# Minibinder variants against a double zinc ribbon domain-containing protein

The target was the double zinc ribbon domain-containing protein from Sphingomonadales.

Target sequence: MPLLSFLKAVSRPVIDYALPPRCPGCGIIVDAEDAFCLRCWSGMQFLSDPCCARCGLPFDYDMGEDSACGSCLADPPPFDTARAVLAYGDVARRVALRLKYGRRIGLARLIARQMARHVGISDPPPLVVPVPLHRWRLWWRGFNQSALIADHLGKLLGLDVDKHGLQRIRATKPLRAMDPKRRAKAVRGAFALAGNHRFKGRAVILIDDVHTSGATAAACARVLKRGGASSVHLLCWARALPGRDEAAD

Starting minibinder sequence: QFEMYRAESIPELEWYLAQGEDDYAEYLEVTAGDDSRGVRARRRFYRDAMAFIREELRRKRAAQ

Here is the predicted structure of the unmutated complex.
């Protein structure tokens, strides 16, 4: 056995014994790093097909290829697709808070692995672009969690990450207390492109951790499209479903 | 380190404070029962920053 492999094999049991892996949702000890316990896992609603071709809203049954939900038919969003790993709920909220405040090492990597399954192949490859925080939010929080997820996703898939081309130039009021029309108006003009941006002719994967009303994502997508992005694909870890908006906090 | 906020308008400082209050409340929730040095230091940062912004608001309102 090579010496390096032997040293790794001997050290793993000691590390696991001293610092056991814990469930990202509730913190109880689990058998493996980045694993959820059965209770938290069973409390997650994973999103998959069949779903709206545009926004990813789950359907109860297969409505045919490229079917759109009523809301997307009535008012098409500016992004081409949106997908999420989970429906937002209590477990997703707890994990999102731990990520938001840096309470768990490796959490962004876990989230990026789950999100990677939703990334499509394109030529040229897409740019991974995080939803930016305003400088004031960055000051309070110390980092942008969407940028951290984007970095891990880019490393995992061999994709370029562009953290500077899309910028948040205006602070806005908390959006969750507003109706949809007020949310859309509140974010208007909040985003801009850097003068040297690379989005023209490129597919963009727009990254966020939680997607609620879509107003922020829509504002970002409009700006990216005006900059010449060929397509914009929203990818988030968790999204609110209609009729469950009170869980978005 | 807080000095950049001396130039901000009253409405902008009110926004900063509201964001800080929301984030602090969430931080207290997520760190409930944690008495580590890092958590205590971060809680103090929130309180000190909010106190600074409240004083700046008081000063600017008095000058109107």

All structures and outcomes here were computed, and none was confirmed by experiment.

1. I'd call Y16L+D34W a loser for predicted binding against the starting design. The edits removed a ring from the binder's second helix and replaced a loop charge with a bulky indole. Neither design could be placed reliably on the target, so contacts offered no explanation, and the starting design was kept.

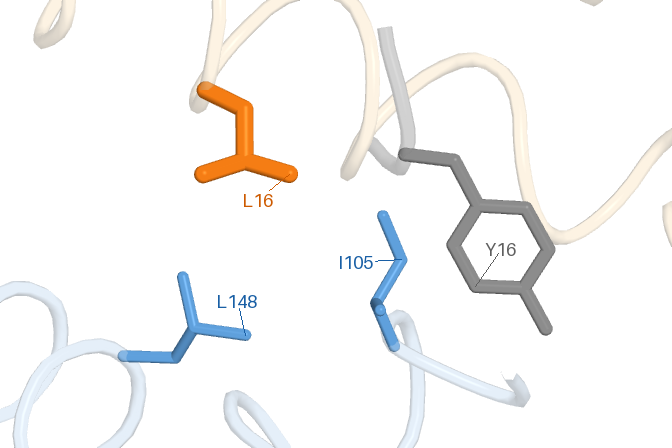
Y16L near target I105 and L148, with the old binder laid onto the new pose, the old side chain gray, the new one orange and target residues blue. Here and below, any dashes link polar atoms that lie close in one sampled model; the text goes by what most predictions agree on, which may be fewer bonds.

2. Due to Y5L, the predicted interaction was reinforced. The binder now took up a well-defined position, with L5 in its first helix resting against target W139. A compact hydrophobic side chain may have suited that indole better, though tyrosine had given no trustworthy contacts for comparison. Y5L was carried forward.

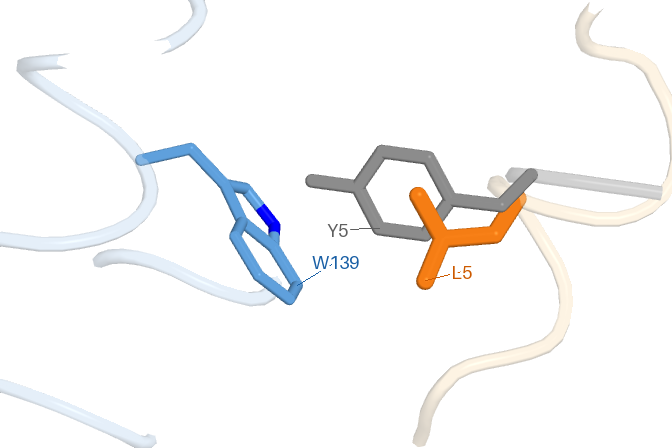
Y5L beside target W139, with the old binder laid onto the new pose.

3. With E26N+V30Y, predicted binding came out weaker than for the best design so far. In the binder's second helix, E26 had formed a salt bridge with target K100 and a hydrogen bond with target Y101, while V30 lay against target L97, R98 and R103. The variant had no dependable placement and was dropped; either edit could have been responsible.

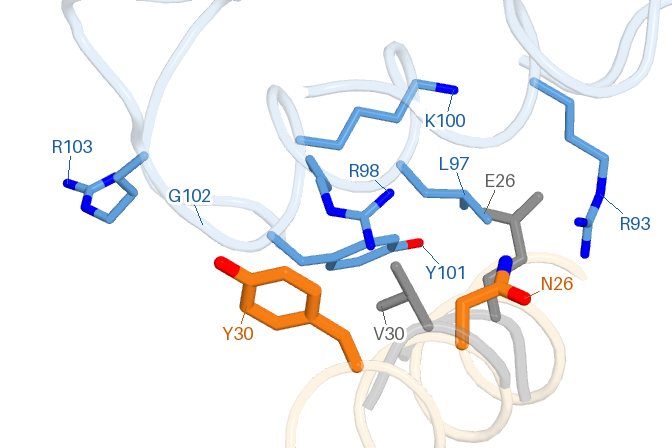
E26N+V30Y with target L97, R98, K100, Y101 and R103.

4. So, the R37H variant versus the best design so far: they were predicted to bind about the same. Neither arginine nor histidine kept a steady hold on the target from this position in the binder's third helix, which probably explained the indifference. The edit was not kept.

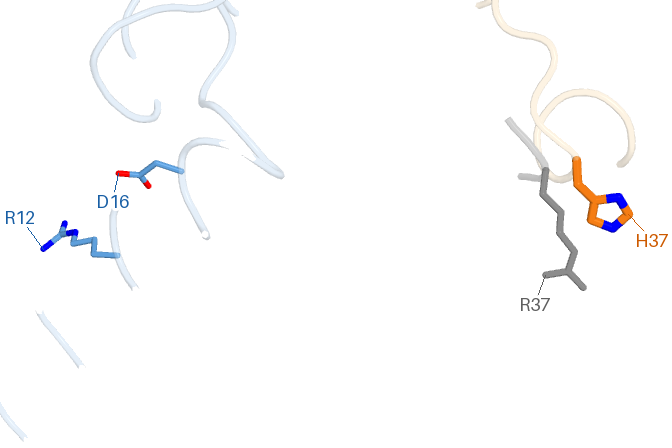
R37H with target R12 and D16.

5. After D22E, the binder was expected to hold the target more tightly than the best design so far did. The aspartate, in the second helix, had only grazed target P174 and R176, whereas glutamate formed a salt bridge with target R137. One more methylene apparently brought the same charge within reach of a partner. D22E was carried forward.

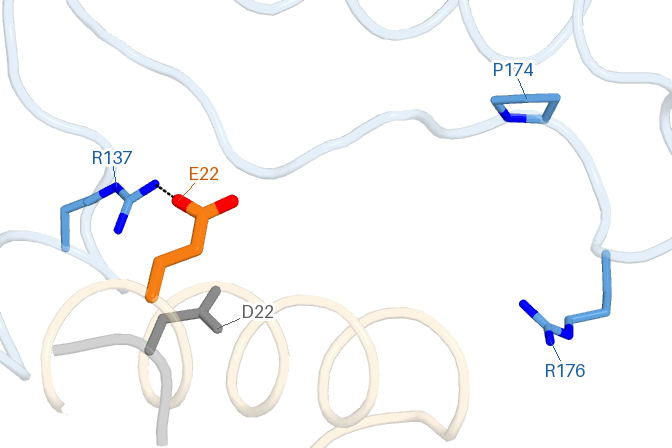
D22E with target R137, P174 and R176.

6. Swapped into the best design so far, V30D impaired modelled binding. Aspartate made a salt bridge and a backbone hydrogen bond with target R103, but gave up valine's packing against target L97, R98, Y101 and R103. The ion pair probably could not repay the lost nonpolar contact and the cost of taking a carboxylate out of water. Valine stayed.

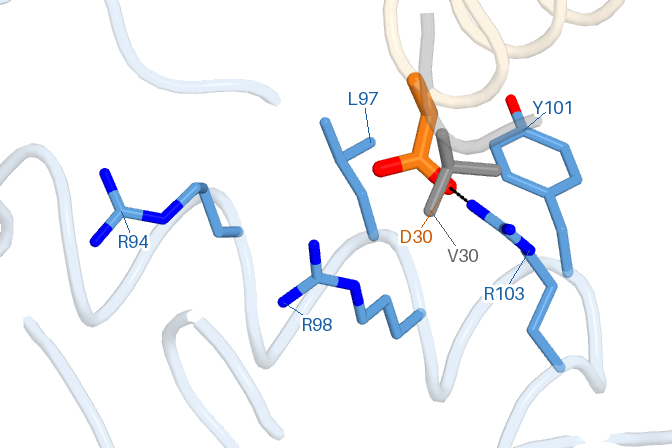
V30D among target L97, R98, Y101 and R103.

7. I'd call W15I a winner for predicted binding. Tryptophan, in the binder's second helix, had lain against target W136 and K173; isoleucine instead followed the target loop at A171, T172 and K173. Binder Y16, Q19 and Y46 also gained hydrogen bonds, to target W136 and the backbones of T172 and W140 respectively, suggesting that the smaller residue let the binder seat better. W15I was carried forward.

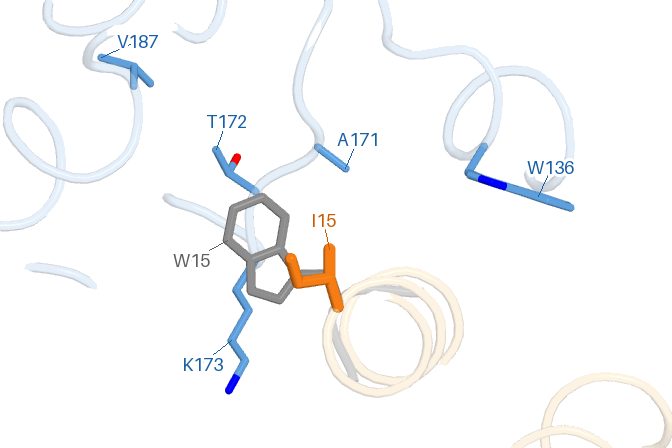
W15I with target W136, A171, T172 and K173.

8. The predicted interaction was essentially undisturbed by F45L. Phenylalanine in the binder's third helix had touched target W139 and W140, while leucine made no lasting contact, and binder Y16 lost its hydrogen bonds to target W136 and W140. The contacts did not explain why this cost so little. F45 was retained.

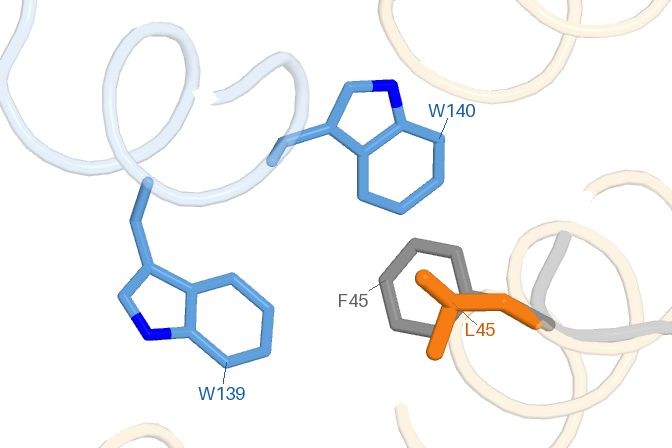
F45L beside target W139 and W140.

9. With D23E, predicted binding came out about equal to that of the best design so far. From the middle of the binder's second helix, either acid bridged target R137 and R141 and hydrogen-bonded to target Y101. Glutamate added packing against target W140 and R141, perhaps offset by losses elsewhere, including the contact of binder V30 with target R98. D23 stayed.

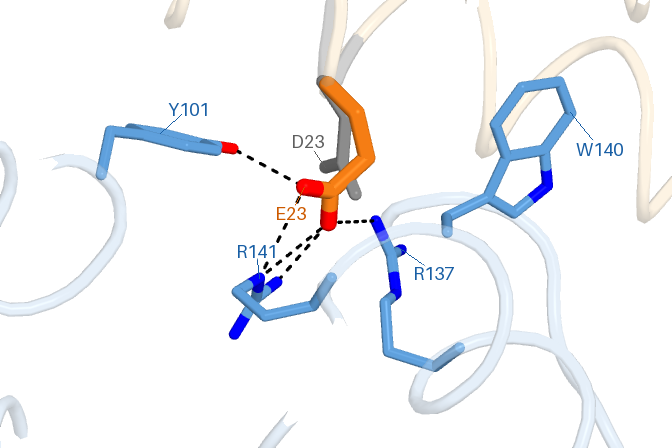
D23E with target Y101, R137, W140 and R141.

10. So, the Q19L variant versus the best design so far: the variant was predicted to bind far more weakly. Glutamine in the binder's second helix had leaned on target R137 and hydrogen-bonded to the backbone of target T172. A leucine side chain could not supply that bond, which may be why the binder no longer docked convincingly. The edit was discarded.

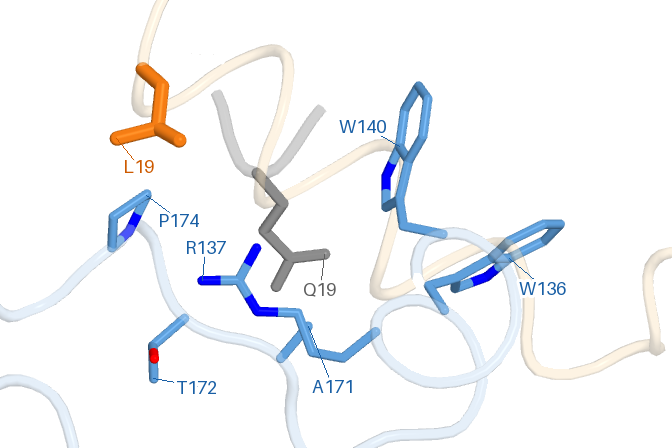
Q19L with target R137, T172 and P174, the variant laid onto the earlier design's pose.

11. After F45M, the binder was expected to hold on about as tightly as the best design so far. Methionine merely brushed target W140, where phenylalanine had met both W139 and W140, although binder M4 picked up contact with target W139. Together with F45L, this suggested that the ring was dispensable. The edit was not adopted.

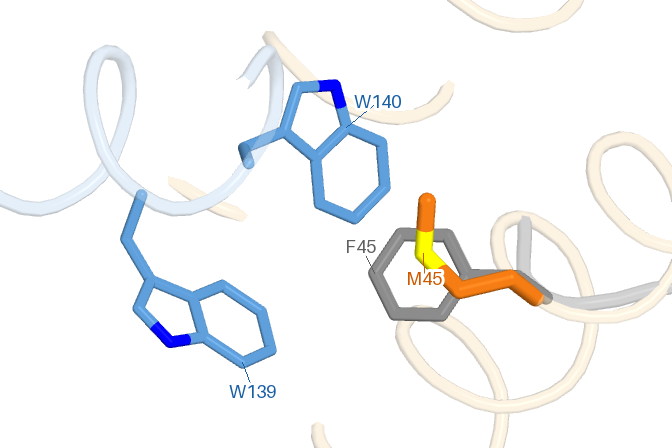
F45M beside target W139 and W140.

12. Introduced into the best design so far, D23L severely impaired predicted binding. Leucine packed against target Y101 and W140, but the salt bridges to target R137 and R141 disappeared, as did the side-chain hydrogen bond to Y101. Since glutamate had been tolerated, I read this as a need for negative charge beside the two arginines. D23 was retained.

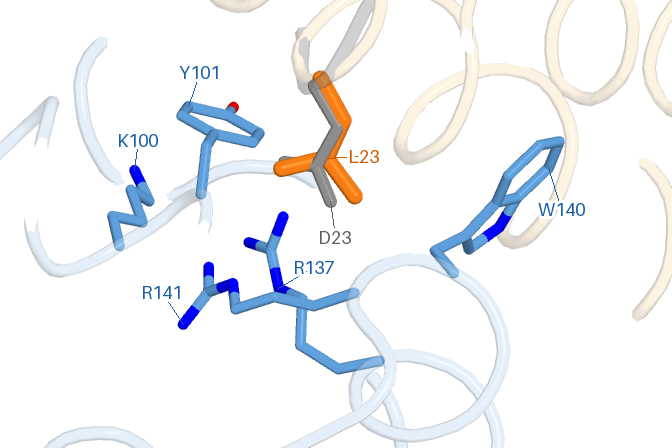
D23L with target Y101, R137, W140 and R141.

13. I'd call V30D, tried this time with W15I in place, a loser for predicted binding. Aspartate again traded valine's broad contact with target L97, R98, Y101 and R103 for a salt bridge to R103. The repeat strengthened the case for nonpolar packing at this spot, and valine stayed.

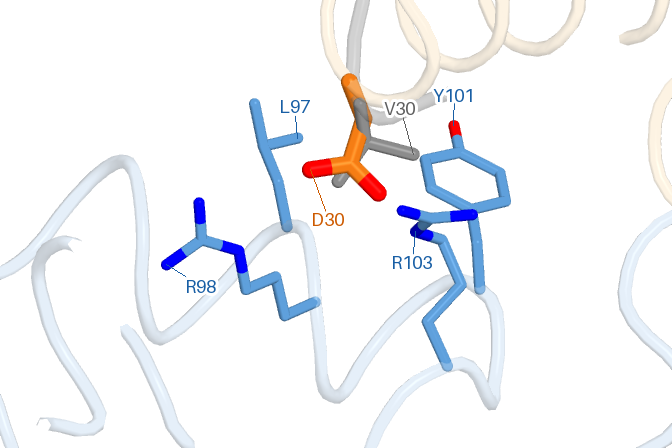
V30D with target L97, R98, Y101 and R103.

14. Due to E29N+V30K, the predicted interaction was badly undermined. The edits removed the second-helix acid that had paired with target R93 and put a positive charge where valine had met target R98 and R103. Lost attraction and new repulsion were both plausible, but the variant's placement was uncertain and neither edit was tested alone. Both were dropped.

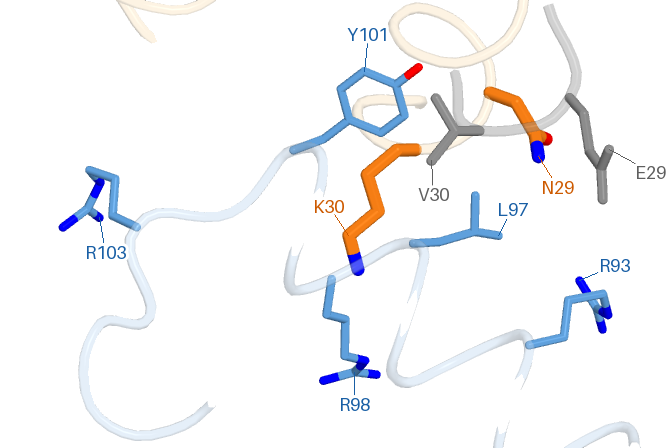
E29N+V30K with target R93, L97, R98, Y101 and R103.

15. With Q19N, modelled binding came out about level with the best design so far. Asparagine preserved the hydrogen bond to the backbone of target T172, hydrogen-bonded to target R137 and touched target P174. Set beside Q19L, this suggested that the amide mattered more than the length of the side chain. Q19 stayed.

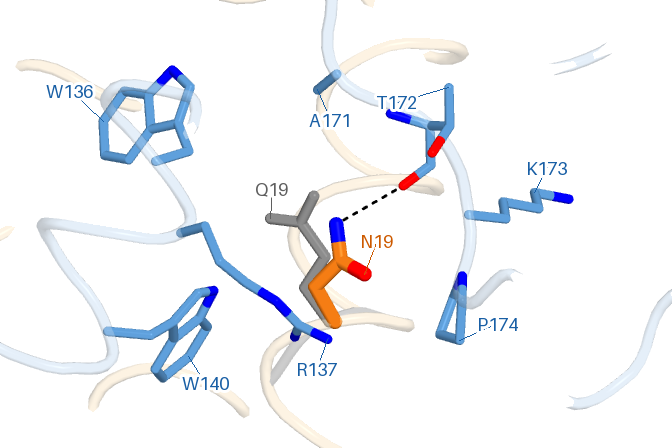
Q19N with target R137, T172 and P174.

16. So, the E26V+Y46W variant versus the best design so far: the variant's predicted binding was weaker. Valine still contacted target L97 and Y101, but lost glutamate's salt bridges to target K100 and R176 and its hydrogen bond to Y101. In the binder's third helix, tryptophan stayed against target W140 without tyrosine's hydrogen bond to that residue's backbone. Either polar loss could have mattered, and neither edit was kept.

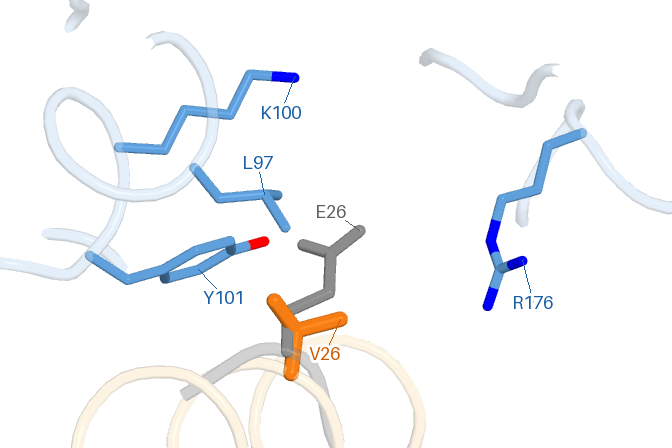
E26V with target L97, K100, Y101 and R176.

17. After G20Y, the binder was predicted to grip the target more tightly than the best design so far did. Glycine in the second helix had scarcely reached target W140, whereas tyrosine packed against it, as binder Q19 now did too. Covering more of that indole seemed to outweigh the loss of hydrogen bonds from binder Y16 to target W136 and W140. G20Y was carried forward.

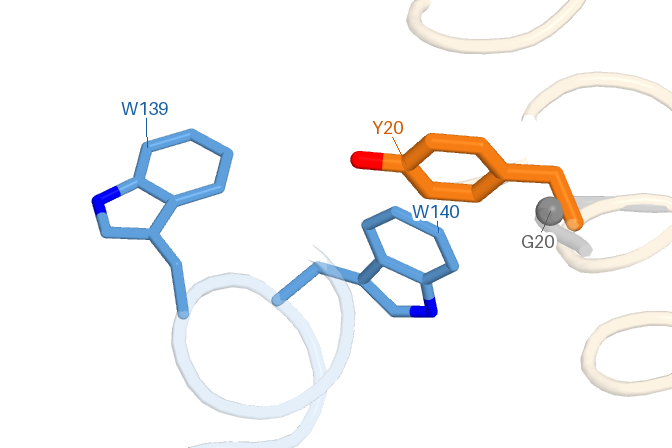
G20Y beside target W139 and W140.

18. Swapped into the best design so far, Y16A+Y20G boosted predicted binding. Restoring glycine gave up most of that position's contact with target W140. Alanine lost tyrosine's contacts with target H134 and A171, but stayed against target W136 and regained a backbone hydrogen bond to W140. Binder L5 and E8 now met target W139 and W136 respectively, and binder E12 paired with target R135, as though less bulk allowed a closer approach. Both edits were kept. The result differed from variant 7 only by Y16A, so alanine was favored alongside G20; it was never tried alongside Y20.

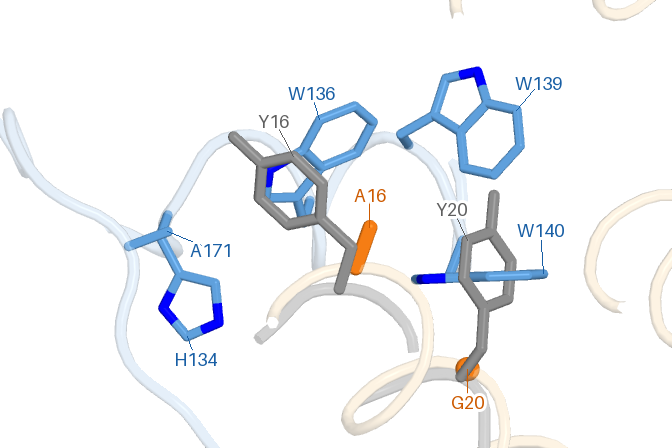
Y16A+Y20G with target H134, W136, W139, W140 and A171.

The best design overall was variant 18, which carried Y5L+W15I+Y16A+D22E. It was placed confidently on the target and was predicted to bind far better than the start.

Final sequence: QFEMLRAESIPELEIALAQGEEDYAEYLEVTAGDDSRGVRARRRFYRDAMAFIREELRRKRAAQ

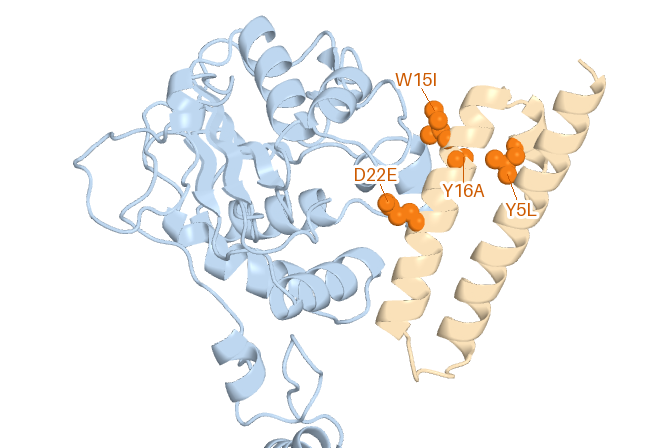
The whole final complex, with the target pale blue, the binder pale orange and side chains that differ from the start as orange spheres.

The predictions favored a binder whose second helix presented acids to this arginine-rich surface. Binder position 23 needed aspartate or glutamate against target R137 and R141, and position 22 did better with glutamate's reach to R137. Binder E26 and E29, paired with target K100 and R93, looked worth preserving, though each was changed only alongside another edit. Binder position 19 favored an amide able to bond to the backbone of target T172.

Around these polar contacts, the predictions favored modest nonpolar side chains: binder L5 against target W136 and W139, I15 along the target loop at A171 and T172, A16 against target W136, and V30 on the target patch around L97 and Y101. The binder's third helix helped cover target W139 and W140, but position 45 tolerated leucine or methionine. Bulk depended on context, since tyrosine helped at binder position 20 while smaller residues did better than rings at 5, 15 and 16. The changes to avoid were leucine at binder positions 19 or 23 and aspartate at 30, even though that aspartate offered a new salt bridge.